# Side-chain replacements in a minibinder against a CopY family transcriptional regulator

The target was a CopY family transcriptional regulator.

Target sequence: MDSDTRGPGSGRRRANGEREAEILATLQEAGRALTPGEVVEQLGDELTYSSVVTILSRMHAKKLLTRSQRGRAYAYTPVADEPGLAARRMQGVLDERPDREAVLMRFVDGLSDADEELLRQLLGPDPSRG

Starting minibinder sequence: SFNMLLELLAIFALKMINRTDDVKIQKAWFEKLLPVVSANATPEDAARYRKILDEALASPSPEEIKALAAKMVKQYFKDQAAQ

Computed backbone of the complex, before any changes:
Amino acid sequence: MDSDTRGPGSGRRRANGEREAEILATLQEAGRALTPGEVVEQLGDELTYSSVVTILSRMHAKKLLTRSQRGRAYAYTPVADEPGLAARRMQGVLDERPDREAVLMRFVDGLSDADEELLRQLLGPDPSRG
Amino acid sequence: SFNMLLELLAIFALKMINRTDDVKIQKAWFEKLLPVVSANATPEDAARYRKILDEALASPSPEEIKALAAKMVKQYFKDQAAQ
Repeated sequence: MDSDTRGPGSGRRRANGEREAEILATLQEAGRALTPGEVVEQLGDELTYSSVVTILSRMHAKKLLTRSQRGRAYAYTPVADEPGLAARRMQGVLDERPDREAVLMRFVDGLSDADEELLRQLLGPDPSRG
Repeated sequence: SFNMLLELLAIFALKMINRTDDVKIQKAWFEKLLPVVSANATPEDAARYRKILDEALASPSPEEIKALAAKMVKQYFKDQAAQ
């Protein structure tokens, strides 16, 4: 019997996040706006045209991409603000989870020493160092 | 509706409290935790956080202080979700 069956929606969301990351990387590497057809070509036809159109539309609605009309299609490019794009992606991932506290605990556990130092500075004088 | 920075700072302060058994250091970090969770709190919620801090400041037990810090942070996230 199917022991790998998951609740509705959970497994598909992880796959979509990986597809979005791959398309984003493709757009970043291109250095110019790409149409859905150009994205399909760059990905070696691993995704269908209709799938790429759907994903690009979704990414644009999430404000991860800008677009402009090029002939009969839109050409897409990542928003120019790299830190803002990264921040919006982090926020989106966190907002999709029902367990914000647990996610942030794991994030904090993985911080580098440099990142911990930034957080210490935001909290003011470090009582463990005086 | 949420301030991710405040959430991160609250969890970081909790990590610092959990990292040591030195009660003096724990209480100092706990005092930094209070303004973080209270920044956007209602007066009722802020009073609840204050009460938890006061209990921690009276405790001689590192284990009890860690539990009270976890309680404050858990309540904070619960209160944020209700807003």

All structures and outcomes described here were computed rather than measured, with effects on binding inferred from models of each complex.

## Helix 4 and the central face of helix 1

The starting design served as the first template, the best design so far on which each trial was built and against which it was compared. Trial 1 combined L5→I in binder helix 1 with F77→Y in helix 4. L5 had only grazed target L122, while F77 lay against target R100, E101 and L104. Computed binding stayed about level, and neither replacement was kept. I5 had no lasting partner, and Y77 retained target R100 and E101 but not L104. The contacts lost may have contributed little.

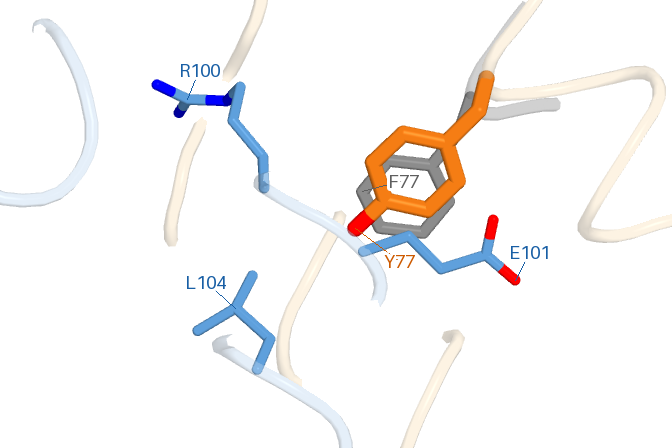
Binder F77→Y beside target R100, E101 and L104, with the old side chain in gray, the new one in orange and target residues in blue. Here and below, any dashes link polar atoms that lie close in one sampled model; the text goes by what most predictions agree on, which may be fewer bonds.

Trial 2 made the replacement I11→L in helix 1, where isoleucine touched a hydrophobic patch formed by target L104, M105 and V108. There was no appreciable change in computed binding, so I11 stayed. Leucine reached L104 and M105 but not V108, and binder E7 settled against target R100. The two isomers have the same size and nonpolar character, which probably let them cover the patch comparably.

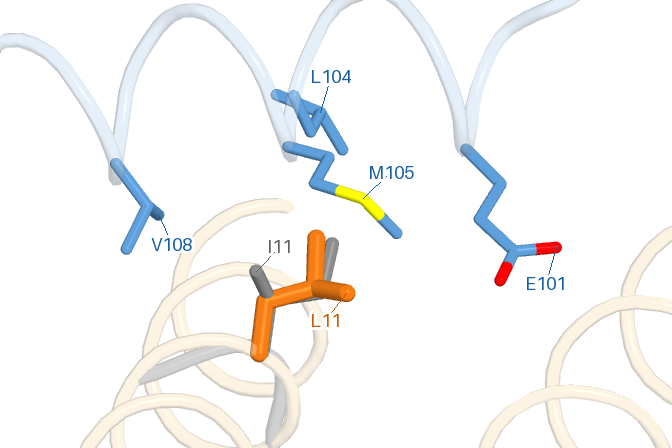
Binder I11→L with target E101, L104, M105 and V108.

In trial 3, L8→M altered the helix 1 residue that rested on the ring of target F107. Computed binding held steady, and the template was unchanged. Methionine kept the F107 contact, suggesting that a flexible hydrophobic chain of similar volume could stand in for leucine. Elsewhere, binder E7 gained close contact with target R100, and binder K15 lost its packing against target V108.

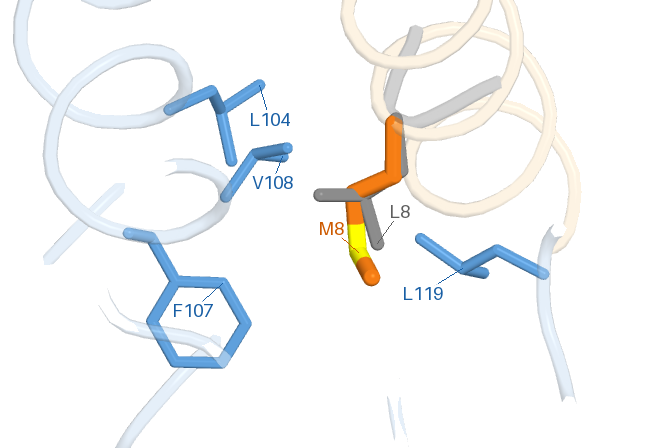
Binder L8→M with target L104, F107, V108 and L119.

Trial 4 paired L8→Y, at the same site facing target F107, with I25→T in helix 2, where isoleucine touched target S128. Computed binding went down, and both replacements were dropped. The binder could not be placed reliably on the target, so no new contacts could be read. Tyrosine may have been too bulky or polar for the site, but its effect could not be separated from that of the smaller, more polar threonine at position 25.

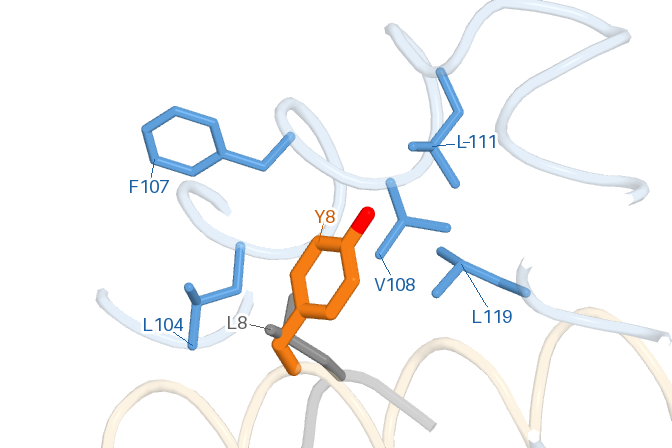
Binder L8→Y with target L104, F107, V108, L111 and L119.

## The edge near target L94 and E101

Trial 5 introduced D22→N in a binder loop and V73→I in helix 4. D22 had no consistent contact with the target, and V73 only brushed target E101. The pair left computed binding essentially where it was and was not carried forward. N22 remained out of contact, while the larger I73 lay more fully against E101. Extra nonpolar surface beside a charged side chain presumably offered little benefit.

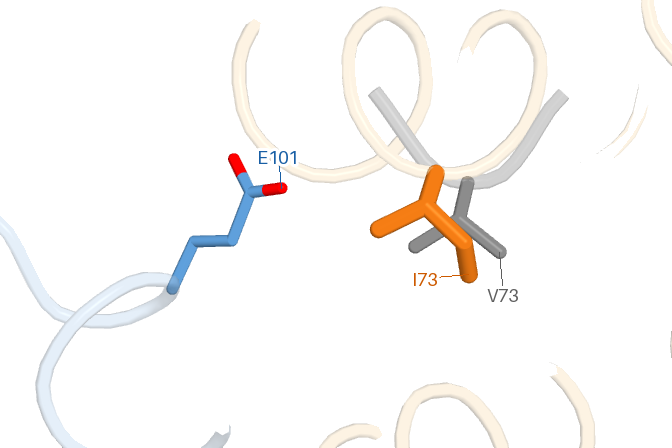
Binder V73→I beside target E101.

The replacement in trial 6 was M4→L, near the start of helix 1, where methionine leaned on target L94. Computed binding hardly moved, and M4 was retained. Leucine touched target L104 as well as L94. Binder E7 again drew against target R100, while binder K15 gave up its packing with target V108. Either hydrophobic side chain appeared large enough for this site.

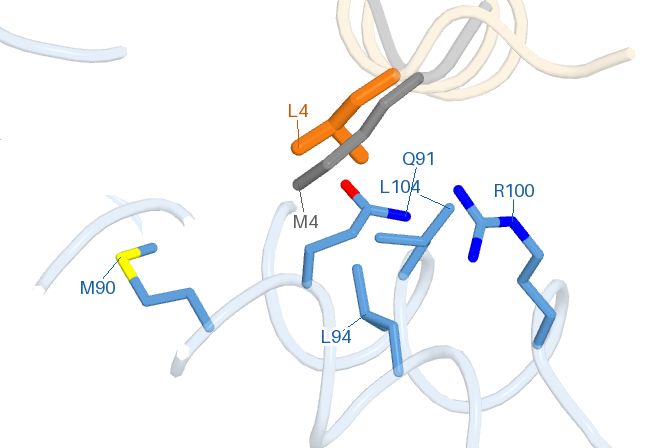
Binder M4→L with target M90, Q91, L94, R100 and L104.

Trial 7 tested K74→R in helix 4, where lysine made marginal contact with target E101. With computed binding about the same, the template kept its lysine. Arginine's contact with E101 was just as faint, consistent with an exchange that preserved the positive charge and added no interaction.

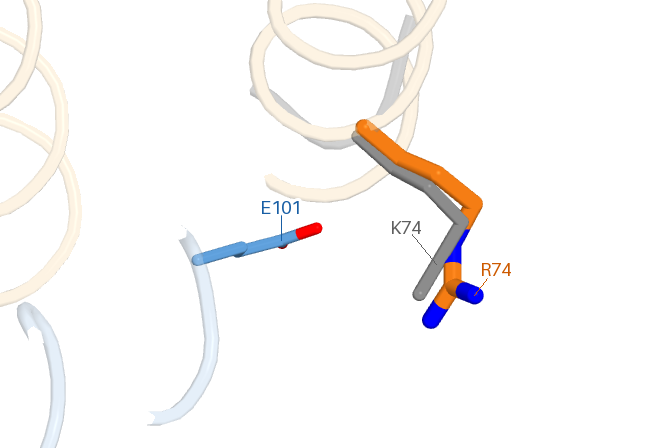
Binder K74→R beside target E101.

## The first turns of helix 1 and the binder's periphery

Trial 8 brought together F2→Q and L8→I, both in helix 1. F2 had no regular partner on the target, whereas L8 lay on target F107. Computed binding went up, and this variant became the template. Q2 reached target R100, and I8 touched target L119 in addition to F107. Binder E7 gained packing against target R100 and binder K15 lost it against target V108, but those shifts had also accompanied neutral trials. The branched isoleucine may have fitted better, or glutamine may have suited the charged surroundings of R100 better than phenylalanine. Neither replacement was tested alone, so the gain belonged to the pair.

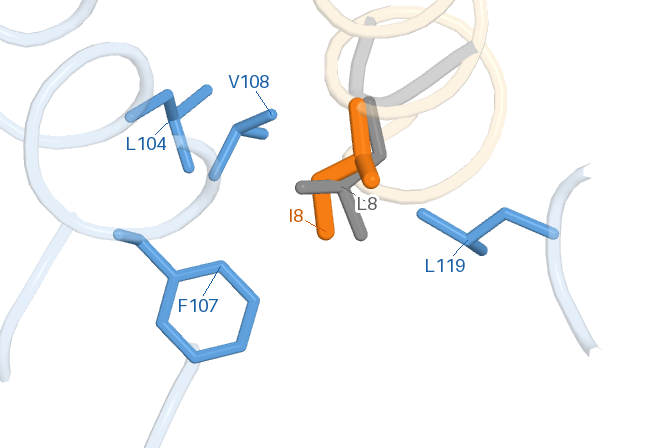
Binder L8→I with target L104, F107, V108 and L119.

In trial 9, Q80→A shortened a helix 4 residue that did not persistently touch the target. No real difference in computed binding followed, and Q80 stayed. Alanine was likewise out of contact, which probably explained the lack of effect.

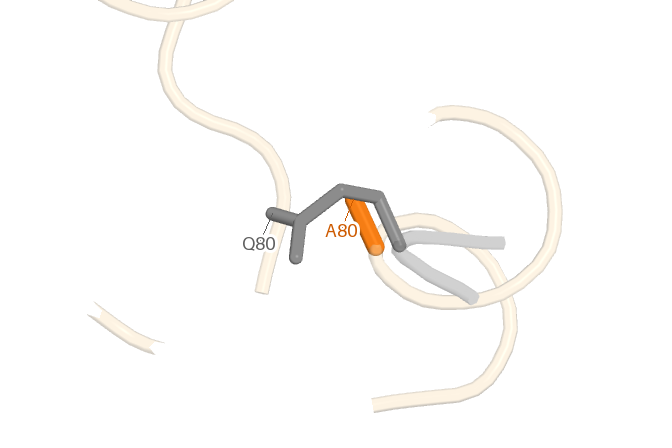
Binder Q80→A, with no target residue near enough to be drawn.

Trial 10 made E31→D in helix 2, at another position without a stable target contact. Computed binding was again flat, and the replacement was set aside. Aspartate carried the same charge on a shorter chain and also found no partner, so the interface was probably little disturbed.

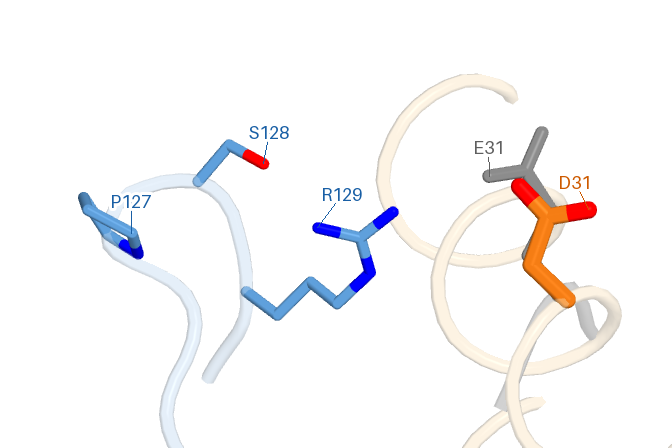
Binder E31→D with target P127, S128 and R129.

## The length of helix 1 and its flanking contacts

Trial 11 introduced F12→L in the middle of helix 1. In the template, the phenylalanine touched target V108, E116, L119, R120 and L123. Computed binding went up sharply, and L12 joined Q2 and I8 in the new template. Leucine itself touched less of the target, keeping E116, L119 and R120. However, binder M4 now reached target L104 and binder M16 met target R120, although binder I8 lost target L119. One plausible reading was that the large ring had propped the helix away from the target, and that leucine let neighbouring side chains settle closer.

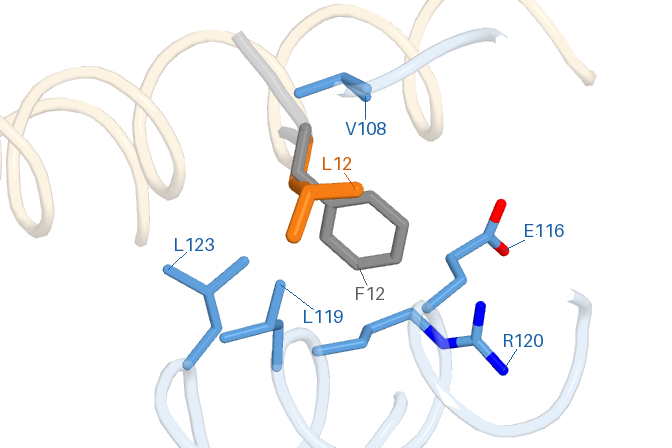
Binder F12→L with target V108, E116, L119, R120 and L123.

Trial 12 returned to position 4 with M4→V. By then the methionine spanned target Q91, L94 and L104. This replacement sent computed binding down and was not kept. Valine held only L94. Since leucine had been tolerated here on an earlier template, the likely problem was valine's shorter reach rather than a specific need for methionine.

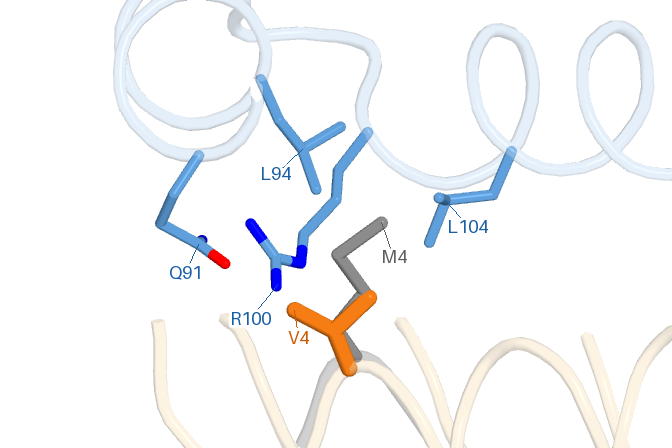
Binder M4→V with target Q91, L94, R100 and L104.

Trial 13 combined L12→F in helix 1 with F77→H in helix 4. L12 sat against target E116, L119 and R120, and F77 against target E101 and L104. Computed binding fell steeply, leaving the template as it was. F12 regained target L123 and binder I8 regained target L119, but binder M16 and W29 both lost target R120, and the salt bridge from binder K15 to target D109 disappeared. H77 touched only target E101. The result agreed with trial 11 in suggesting that a ring at position 12 hindered its neighbours, although the more polar histidine's loss of L104 may also have contributed.

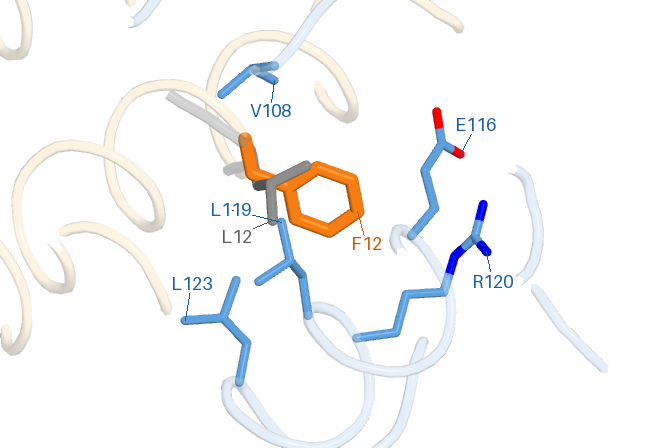
Binder L12→F with target V108, E116, L119, R120 and L123.

In trial 14, L9→G removed a helix 1 side chain that nestled against target L122 and L123. Computed binding dropped, so L9 was retained. Glycine made only a glancing contact with L123. The loss of hydrophobic cover for these target leucines was the likely cause, and glycine's tendency to destabilize helices may have added to it.

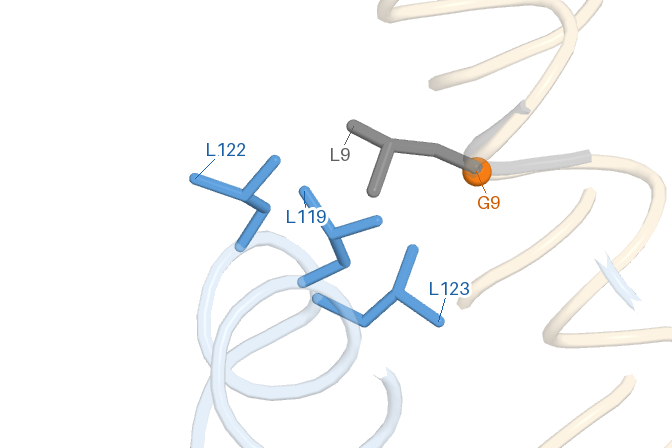
Binder L9→G with target L119, L122 and L123.

Trial 15 paired L12→V with K32→L. L12 contacted target E116, L119 and R120. K32, in helix 2, formed hydrogen bonds to the backbone of target L123 and P125 and lay along L123 and P127. Together the replacements brought computed binding down, and neither was adopted. V12 touched target V108 and R120, while L32 merely skimmed target L123 and P125. Binder I8 gained target L119, binder A13 gained target L123, and binder R19 was no longer near the like charge of target R120, but these shifts evidently did not compensate. A leucine side chain cannot donate lysine's hydrogen bonds, and valine may have been too short at position 12. Either or both could have caused the decline.

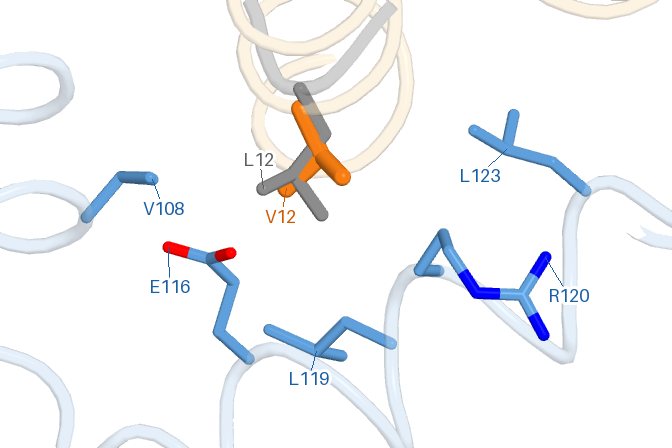
Binder L12→V with target V108, E116, L119, R120 and L123.

Trial 16 made I8→A at the helix 1 position that contacted target F107. Computed binding went down, and the template kept I8. Alanine lost F107 and came only faintly into contact with target V108. Leucine, methionine and isoleucine had all reached that aromatic ring, so a methyl group was probably too small to fill the site.

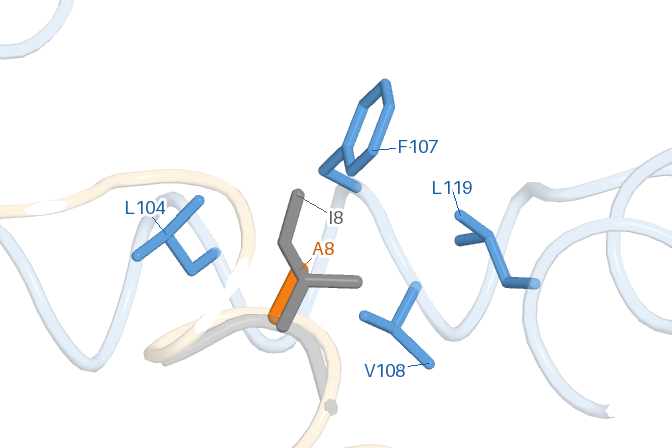
Binder I8→A with target L104, F107, V108 and L119.

Trial 17 applied I11→L to the current template, in which isoleucine still covered target L104, M105 and V108. Computed binding remained about the same, and the replacement was not retained. Leucine once more kept L104 and M105 without V108, and binder K15 lost its salt bridge to target D109. Position 11 thus accepted either isomer in both backgrounds, and that salt bridge did not appear decisive by itself.

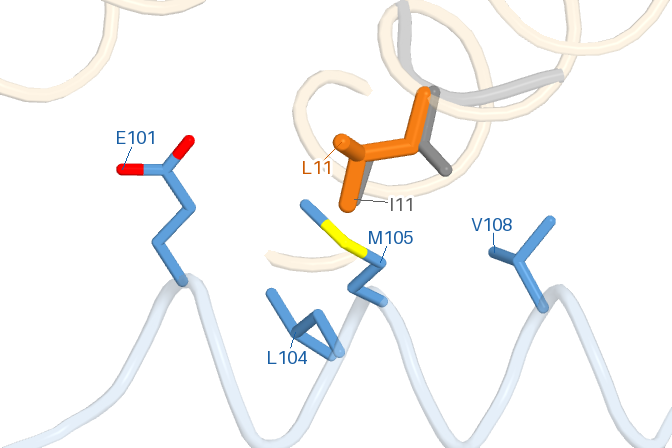
Binder I11→L with target E101, L104, M105 and V108.

## The interface as a whole

The best design overall was the template established in trial 11, carrying F2→Q, L8→I and F12→L. Its computed binding was far above that of the starting design, and its interface was predicted with confidence.

Final minibinder sequence: SQNMLLEILAILALKMINRTDDVKIQKAWFEKLLPVVSANATPEDAARYRKILDEALASPSPEEIKALAAKMVKQYFKDQAAQ

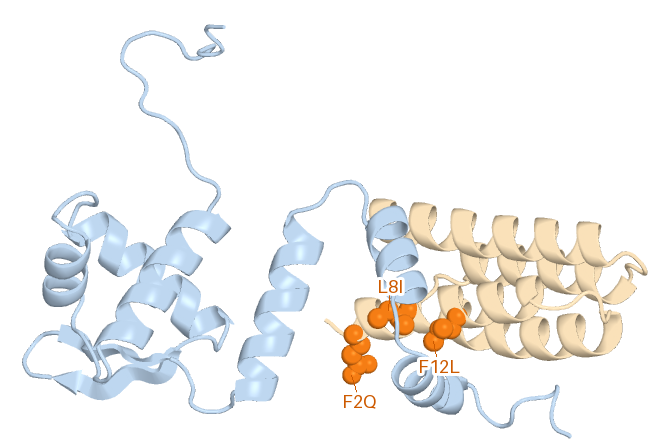
The final complex, with the target in pale blue, the binder in pale orange and the side chains that differ from the start as orange spheres.

The predictions favored a helix 1 face of medium-sized aliphatic side chains at binder positions 4, 8, 9, 11 and 12. Position 4 did well with methionine or leucine, long enough to reach target L94 and L104. Position 8 called for similar bulk against target F107, with isoleucine, introduced alongside Q2, in the best design. Leucine at position 9 covered target L122 and L123, and either isoleucine or leucine at position 11 served against target L104 and M105. The clearest single preference was for leucine over phenylalanine at position 12, facing target E116, L119 and R120.

Around this face, the best model placed complementary charges: binder E7 with target R100, binder K15 with target D109 and E116, binder R19 with target E116, and binder K74 with target E101. Binder W29 and K32 engaged target L123 and the loop beyond it, the lysine through hydrogen bonds to the backbone, while binder F77 covered target E101 and L104. The individual contributions of these residues were not isolated.

The predictions disfavored cutting back the hydrophobic face to valine at position 4, alanine at 8 or glycine at 9, as well as enlarging position 12 to phenylalanine. The binder combinations Y8 with T25, F12 with H77, and V12 with L32 also lowered computed binding, whereas mild replacements at the periphery made little difference. Overall, the models favored nonpolar side chains that reached the target without crowding it, bordered by matching charges and hydrogen bond donors.